Interviewer: The target is a bacterial glycosyltransferase family 1 protein: MRIALDVSPLARNRAGIGTYIAHLLTSLVRLAPEHEFLLYTPDPLPRKDHAFFDAQPHVRVVRCPAWLMGLRAWWDQIDVFHGLNYKLRGWGRYGGVVTIYDLSLDRIPQPSRKLLGQRWSFLGTRRTARRASRVVTISTHSAADIVELYGVPRERIAIVGPAVGQEFYPVVDPTVQASVKMRYGIRRKAFVLSGGGTELRKNIAGLIEAFGRAPRLREKLNLVVVGGMGRGADAIWEAVRRARLEEAVIFPGHVPLEDLRVLYSSCALFAFPSLYEGFGMPVLEAMACGAPVVSSNASSLPEVAGDAALFVDPRDAEAWAQAMTGVFEDANLREDLRRRGALRVKAFSWEQSARNLLRVYQELASSEGERRN

The starting minibinder is: MSPEDRRLLREMERLFREDHRGSGISQETLHRSFVAVLREAKRAGRSDGEIRILLMMEGNRLIREENARRA

The predicted pose of the binder on its target:
């Protein structure tokens, strides 16, 4: 089978999406040496990823402008075309697959953006999903959203979820932990960690409000919010000012993986108060590093965390304050959550996700062959 | 630089100094770094709340550099 994939999102190295694609494709090409993989990209891939794929005799990286991918796929006689990021620019005569990670833009109101472009993007993505032979998504919650908002039959939707990579593991050396805390100005003996940047969806303003309602947290802990600038920064600043938390809250921006591992490993808890997630990779990352997790009960987060997190309504600041204080003050609860988290991450595997994706391609090729005949 | 921008800088510099007393970062270094961030954020069309969070991020970067130098 000749399988073409639009890997342009990997070339852009988008945070979670780029990581997902890199891991999934690495496992997929190792799993299926009997198939030929053509990786279409208009831009150069990251050097590490390109070198890995070049070493695979059944894999080719094809430099191709996005607008030419359909013609190139026809010329290359591909059997399956997979668009890895909401778009399906070219497909073989049969067998188009599109990945839709989540519908957060369609679920979470964007009052600062009432642009015609958002409605155009929704309609375009909906059209693509309805026309594709198969839709891939990353959680059962996102699959349900695709059924509800796009009208795609559930039987055309496959779940191909992420996993946590081996790069996330506990760093328990107290000297290393102290060094990283000092580097980031974490002067209090304990801290709550959160992440995903300042996007409205991440609900950092709500977390700050909750932290401010907890006297034992606000007086004794730092709140460390990793990640880059997003559209929620105005609400976050207002929450910081109203709670008078300027000295307790730390915004380091992007944190290198080496330091992020240590922050996960040394926090009192990881708080993930998101209003919506397609999957919630930071939950698994935190669990893999040994962090106790307090998670929103929204969207896919219960299916990701299982019994290994405390769940709280993301819109209930008092409940968040109580849950975080309870975890901070109860060492037995923290140890139990760490243990459950370590077990939970083992339920996720890039190898199993690659097998699930390969099954989608095989089923699609068989179905298309039967219709021809 | 507008009077509103000067007020914003004074406010954020004051907050940094209150939060990081004894950091070893001079007022001149702090001001120069914050002015650079403000000017870039203004060119990019950032809102006031975005600018304030970016200045908090820059303050943390200065602390990281100072703490690495001391270590």
């Amino acid at each position: 089978m000749r399988i073409a994939l639009d890997v342009s999102p990997l070339a852009r190295n988008r945070a979670g999406i780029g990581t997902y694609i890199a891991h999934l494709l690495t496992s997929l090409v190792r799993l299926a040496p009997e198939h030929e993989f053509l990786l279409y990209t208009p831009d150069p891939l990251p050097r590490k990823d390109h070198a890995f794929f070049d070493a695979q005799p059944h894999v080719r990286v094809v430099r191709c402008p996005a607008w030419l991918m359909g013609l190139r796929a026809w010329w290359d006689q591909i059997d399956v075309f997979h668009g890895l990021n909401y778009k399906l620019r070219g497909w073989g005569r049969y067998g188009g697959v599109v990945t839709i990670y989540d519908l957060s833009l369609d679920r979470i109101p964007q009052p600062s953006r009432k642009l015609l472009g958002q409605r155009w993007s929704f309609l375009g993505t909906r059209r693509t999903a309805r026309r594709a032979s198969r839709v891939v998504t990353i959680s059962t919650h996102s699959a349900a959203d695709i059924v509800e908002l796009y009208g795609v039959p559930r039987e055309r939707i496959a779940i191909v979820g992420p996993a946590v990579g081996q790069e996330f593991y506990p760093v328990v050396d107290p000297t290393v932990q102290a060094s990283v805390k000092m580097r980031y100005g974490i002067r209090r003996k304990a801290f709550v960690l959160s992440g995903g940047g300042t996007e409205l969806r991440k609900n950092i303003a709500g977390l700050i409000e909750a932290f401010g309602r907890a006297p034992r947290l606000r007086e004794k802990l730092n709140l460390v919010v990793v990640g880059g600038m997003g559209r929620g920064a105005d609400a976050i600043w207002e929450a910081v000012r109203r709670a008078r938390l300027e000295e307790a809250v730390i915004f380091p921006g992007h944190v290198p993986l080496e330091d992020l591992r240590v922050l996960y490993s040394s926090c009192a808890l990881f708080a993930f108060p998101s209003l919506y997630e397609g999957f919630g990779m930071p939950v698994l990352e935190a669990m893999a590093c040994g962090a106790p997790v307090v998670s929103s009960n929204a969207s896919s987060l219960p299916e990701v965390a299982g019994d290994a997190a405390l769940f709280v309504d993301p819109r209930d600041a008092e409940a968040w304050a109580q849950a975080m204080t309870g975890v901070f003050e109860d060492a037995n609860l923290r140890e139990d959550l760490r243990r459950r988290g370590a077990l939970r991450v083992k339920a996720f595997s890039w190898e199993q996700s690659a097998r699930n994706l390969l099954r989608v391609y095989q089923e699609l090729a068989s179905s298309e062959g039967e219709r021809r005949n | 630089m507008s009077p509103e921008d000067r007020r914003l800088l004074r406010e954020m510099e004051r907050l940094f100094r209150e939060d990081h007393r004894g950091s070893g970062i001079s007022q001149e270094t702090l001001h120069r770094s914050f002015v650079a961030v403000l000017r870039e954020a203004k060119r990019a069309g950032r809102s006031d709340g975005e600018i304030r969070i970016l200045l908090m991020m820059e303050g943390n970067r200065l602390i990281r550099e100072e703490n690495a130098r001391r270590a």

Designer: Every structure and outcome here comes from a model's prediction of the interface, with nothing measured in a lab.

Interviewer: What happens with R to M at binder position 52 and M to F at position 57?

Designer: Both sit in helix 3, where R52 rests against the target's W237 and M57 against its F251 and G253. Computed binding goes up, and this candidate becomes the baseline. M52 stays on W237, though the binder's I53 loses touch with it. F57 keeps the methionine's partners and adds the target's G228 and M229. A flat ring plausibly suits a surface where glycines leave the backbone exposed, but either mutation could be responsible.

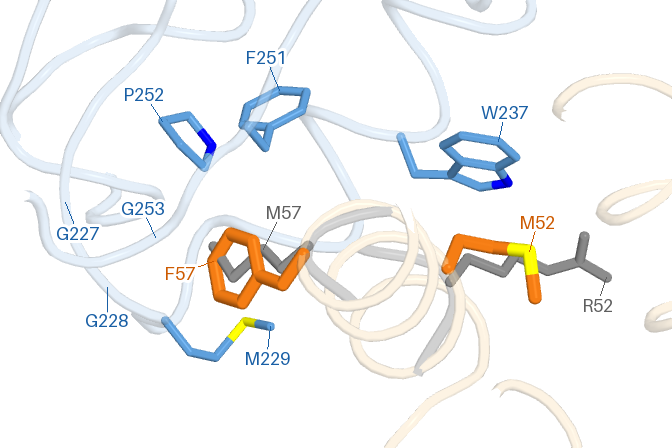
Positions 52 (R to M) and 57 (M to F) are shown with old side chains in gray, new ones in orange, and target residues including M229, W237 and F251 in blue. In every panel, a dashed line is a polar contact in that particular model; only those that persist from model to model count as bonds in the text.

Interviewer: How about F to K at position 57 with R to H at position 64?

Designer: F57 covers the patch just described. R64, further along helix 3, lies against the target's R183 and Y184 and hydrogen-bonds to its P252 backbone. The candidate scores far below the baseline, with no reliable placement on the target. Lysine brings charge to a largely nonpolar patch, and histidine lacks arginine's reach, so both are suspects.

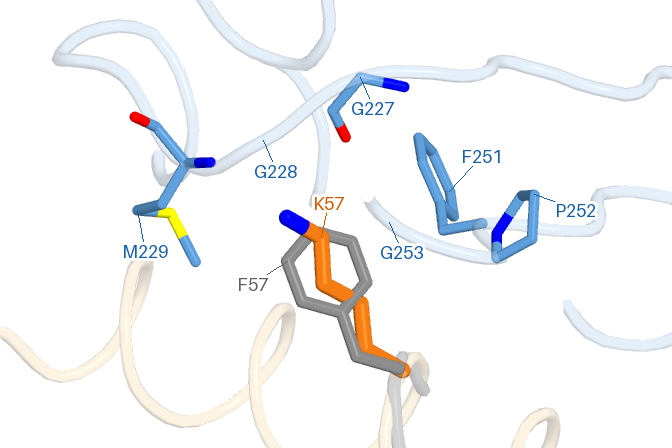
F to K at position 57 is overlaid on the earlier pose, near the target's M229, F251 and G253.

Interviewer: And L to R at position 15?

Designer: L15, in helix 1, leans on the target's E246. The candidate is a better predicted binder, so it is the new baseline. R15 keeps that contact and adds a hydrogen bond to the E246 backbone, while the binder's M12 comes off the target's W237. A long, positive hydrogen-bond donor probably fits this acidic loop better than leucine does.

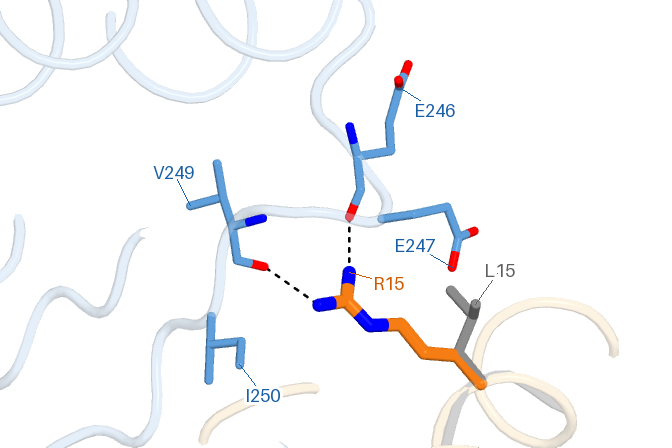
L to R at position 15 appears beside the target's E246, E247 and V249, with the old binder superposed on the new pose.

Interviewer: What about S to N at position 47 with F to L at position 57?

Designer: S47, in the loop before helix 3, hydrogen-bonds to the target's D234, and F57 spans its G228, M229, F251 and G253. Computed binding drops sharply, and the model cannot settle on a pose. Asparagine may not reproduce serine's bond, and leucine may cover too little surface, but this pair cannot separate those explanations.

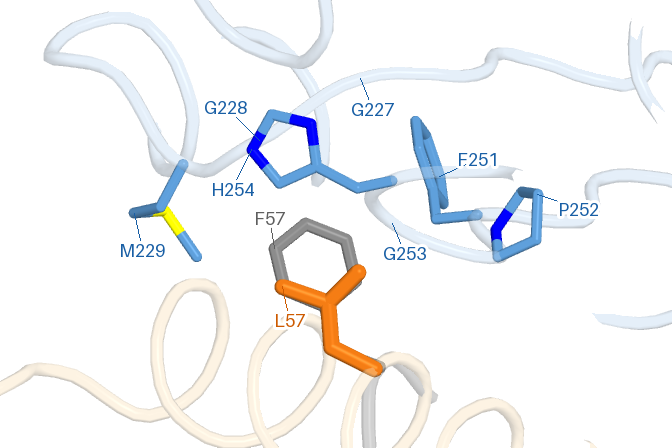
F to L at position 57 is placed on the earlier pose, among the target's G228, M229 and F251.

Interviewer: What does A to P at position 36 do?

Designer: A36 sits in helix 2 and has no lasting contact with the target. The candidate is far inferior by the score and has no dependable pose. Proline lacks the backbone NH that a helix needs, so it likely disturbs the fold that positions the other helices.

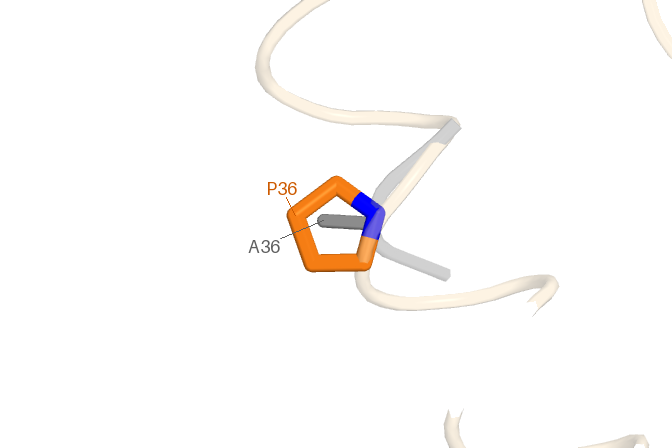
A to P at position 36 is shown with no target residue near enough to draw.

Interviewer: How does G to R at position 22 fare?

Designer: G22, in helix 1, has no consistent partner on the target. The candidate scores above the baseline and replaces it. R22 lies against the target's R187. The binder's M12 also returns to the target's W237, and R15 meets its E247, although the binder's E11 now sits near the like-charged E246. Arginines can stack despite their charges, and replacing glycine may also steady the helix.

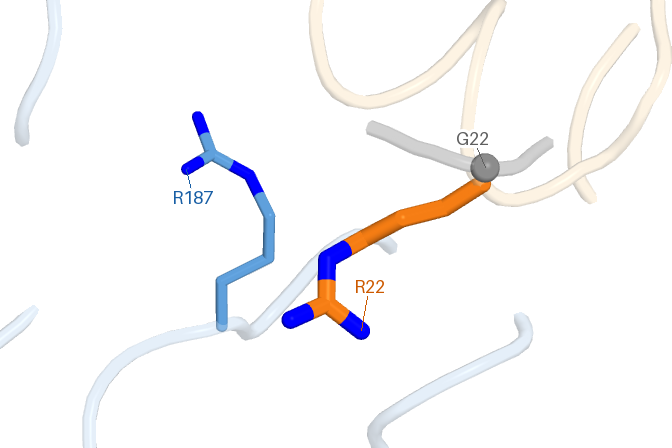
G to R at position 22 is drawn with the target's R187, the old binder superposed on the new pose.

Interviewer: And I to V at position 63?

Designer: I63, in helix 3, only grazes the target's M182 and R183. Computed binding goes down, so isoleucine stays. V63 brushes R183 alone. The shorter side chain may give up useful coverage, though such faint contacts explain little.

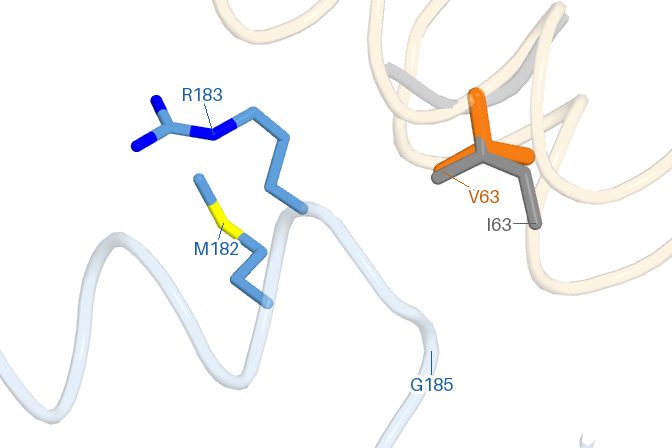
I to V at position 63 is shown near the target's M182, R183 and G185.

Interviewer: What comes of E to L at position 11 with N to Y at position 67?

Designer: E11, in helix 1, forms a salt bridge with the target's R241 but also lies near its negative E246. N67, late in helix 3, hydrogen-bonds to the target's M182 backbone. This candidate is superior by the score, and both mutations carry forward. L11 lightly touches the target's W237, and Y67 rests on its M182 and R183. The binder's N60 shifts its hydrogen bond from the target's F251 backbone to that of Y184. Relieved repulsion, broader ring contact or both may outweigh the lost polar bonds.

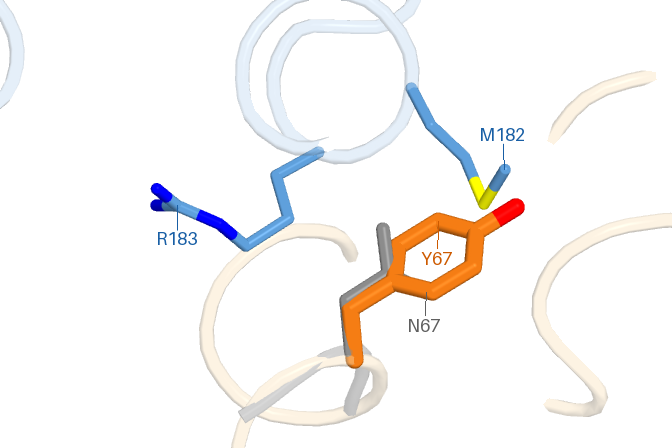
N to Y at position 67 appears with the target's M182 and R183.

Interviewer: What about F to I at position 57 on its own?

Designer: F57 still bridges the target's G228, M229, F251 and G253. The candidate is a poorer predicted binder, so the baseline stands. I57 keeps F251 and G253 but misses G228 and M229, and the binder's R15 loses its hold on the target's E247 and V249. Being nonpolar seems insufficient here, since the ring reaches surface that both isoleucine and the original methionine miss.

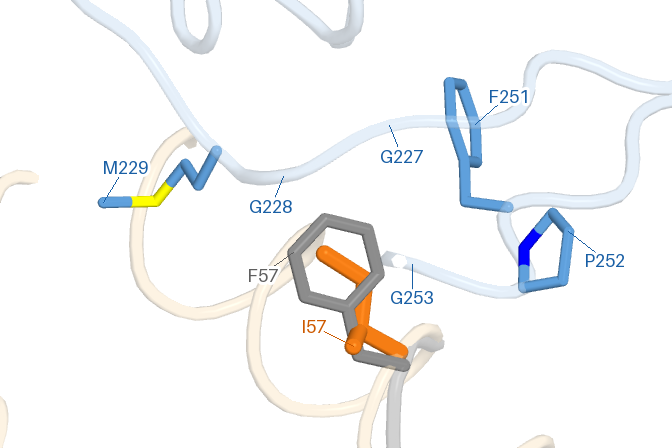
F to I at position 57 is shown among the target's G228, M229, F251 and G253.

Interviewer: And R to E at position 64?

Designer: R64 lies along the target's R183 and Y184 and donates a hydrogen bond to its P252 backbone. Computed binding falls steeply. The pose moves, E64 scarcely reaches Y184, and the binder's N60 and R22 lose their respective contacts with the target's Y184 backbone and R187. Glutamate might look attractive beside R183, but it is shorter and cannot donate to a backbone carbonyl, which probably matters more.

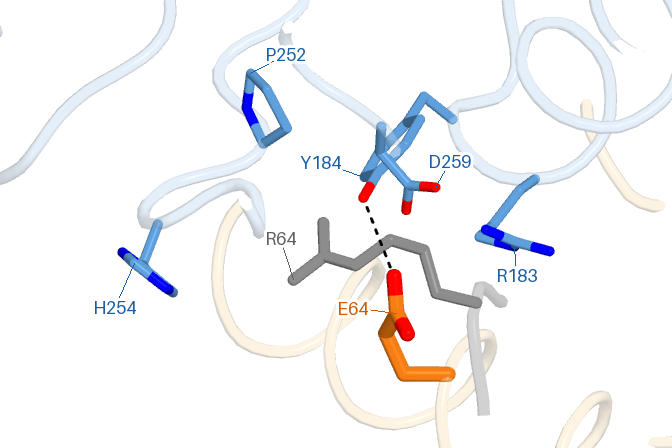
R to E at position 64 is drawn with the target's R183, Y184, P252 and D259.

Interviewer: How about G to E at position 49 with E to W at position 50?

Designer: Both are near the start of helix 3. The G49 backbone hydrogen-bonds to the target's D234, and E50 sits against its M229 and A233. The candidate scores far below the baseline, and no trustworthy pose emerges. Glutamate could crowd and repel D234, or tryptophan could be too bulky; neither can be singled out.

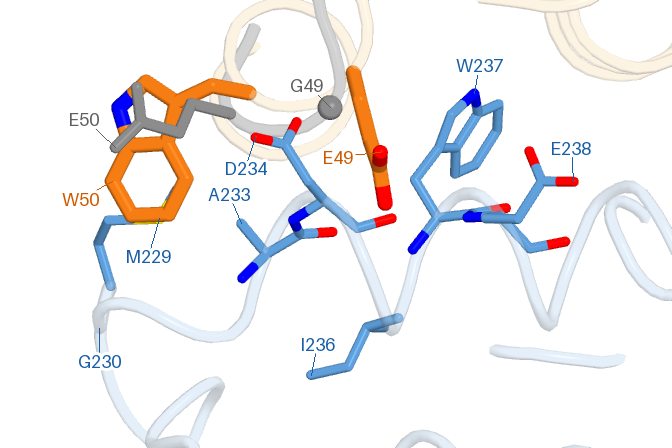
G to E at position 49 and E to W at position 50 are overlaid on the earlier pose, near the target's M229, A233 and D234.

Interviewer: What happens with R to Y at position 64?

Designer: R64 combines contact with the target's R183 and Y184 with the bond to its P252 backbone. The candidate is a much poorer predicted binder. Y64 keeps the packing, but the P252 bond disappears, as does the bond from the binder's N60 to the Y184 backbone. Together with the glutamate result, this suggests that the site depends on arginine's long, flexible reach to a backbone carbonyl.

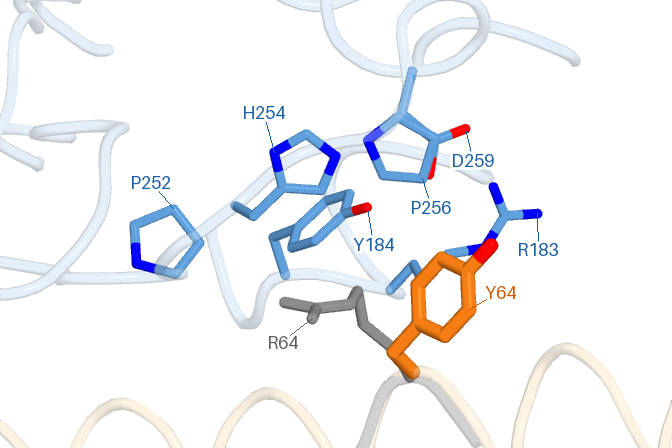
R to Y at position 64 is shown beside the target's R183, Y184 and P252.

Interviewer: And R to K at position 15 with D to E at position 19?

Designer: In helix 1, R15 hydrogen-bonds to the target's E246 and V249 backbones, touches its E247 and sits near its like-charged R187. D19 forms a salt bridge with R187. Computed binding is essentially unchanged, so the baseline remains. K15 preserves the backbone bonds, while E19 only skims R187. The binder's L11, M56 and F57 pick up contacts and its E50 leaves the target's A233, so gains and losses may cancel.

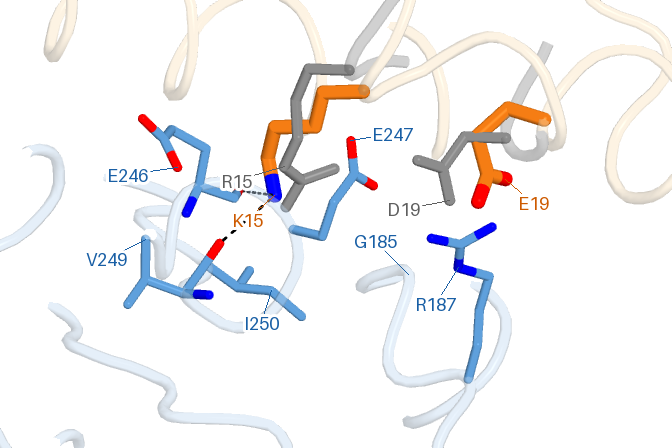
R to K at position 15 and D to E at position 19 appear with the target's R187, E246 and V249.

Interviewer: Which design comes out best?

Designer: The one carrying L11, R15, R22, M52, F57 and Y67. It scores far above the start and has a confidently predicted interface.

Its sequence is: MSPEDRRLLRLMERRFREDHRRSGISQETLHRSFVAVLREAKRAGRSDGEIMILLMFEGNRLIREEYARRA

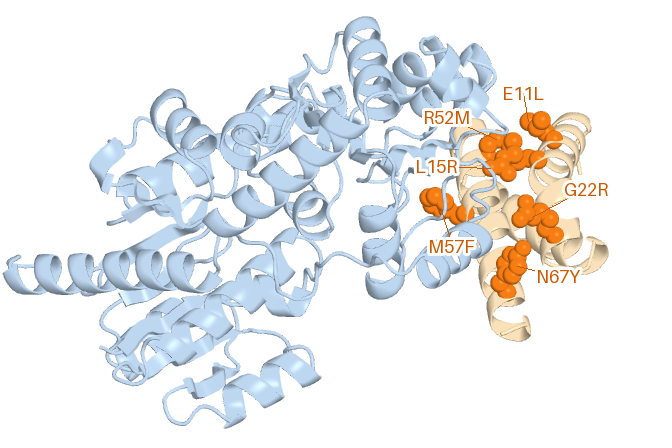
The whole final complex shows the target in pale blue and the binder in pale orange, with side chains that differ from the start as orange spheres.

Interviewer: What does this target want from a binder?

Designer: The predictions favor a helix 3 with nonpolar side chains at 52, 53, 54 and 56 over the target's M229, W237 and F251, and an aromatic ring at 57 reaching from G228 to G253. They favor arginine at 64, bonding to the target's P252 backbone, with N60 bonding to its Y184 backbone and isoleucine at 63. The binder's small S47 and G49 hold the target's D234, though neither is changed alone.

In helix 1, they favor a long, positive donor at 15 for the backbone around the target's E246, and arginine at 22 against its R187, where the binder's D19 also pairs. Leucine at 11 and tyrosine at 67 are supported only as a pair.

They disfavor proline within helix 2, trimming 57 or 63, replacing R64 with an acid or a ring, and adding charge and bulk together at 49 and 50.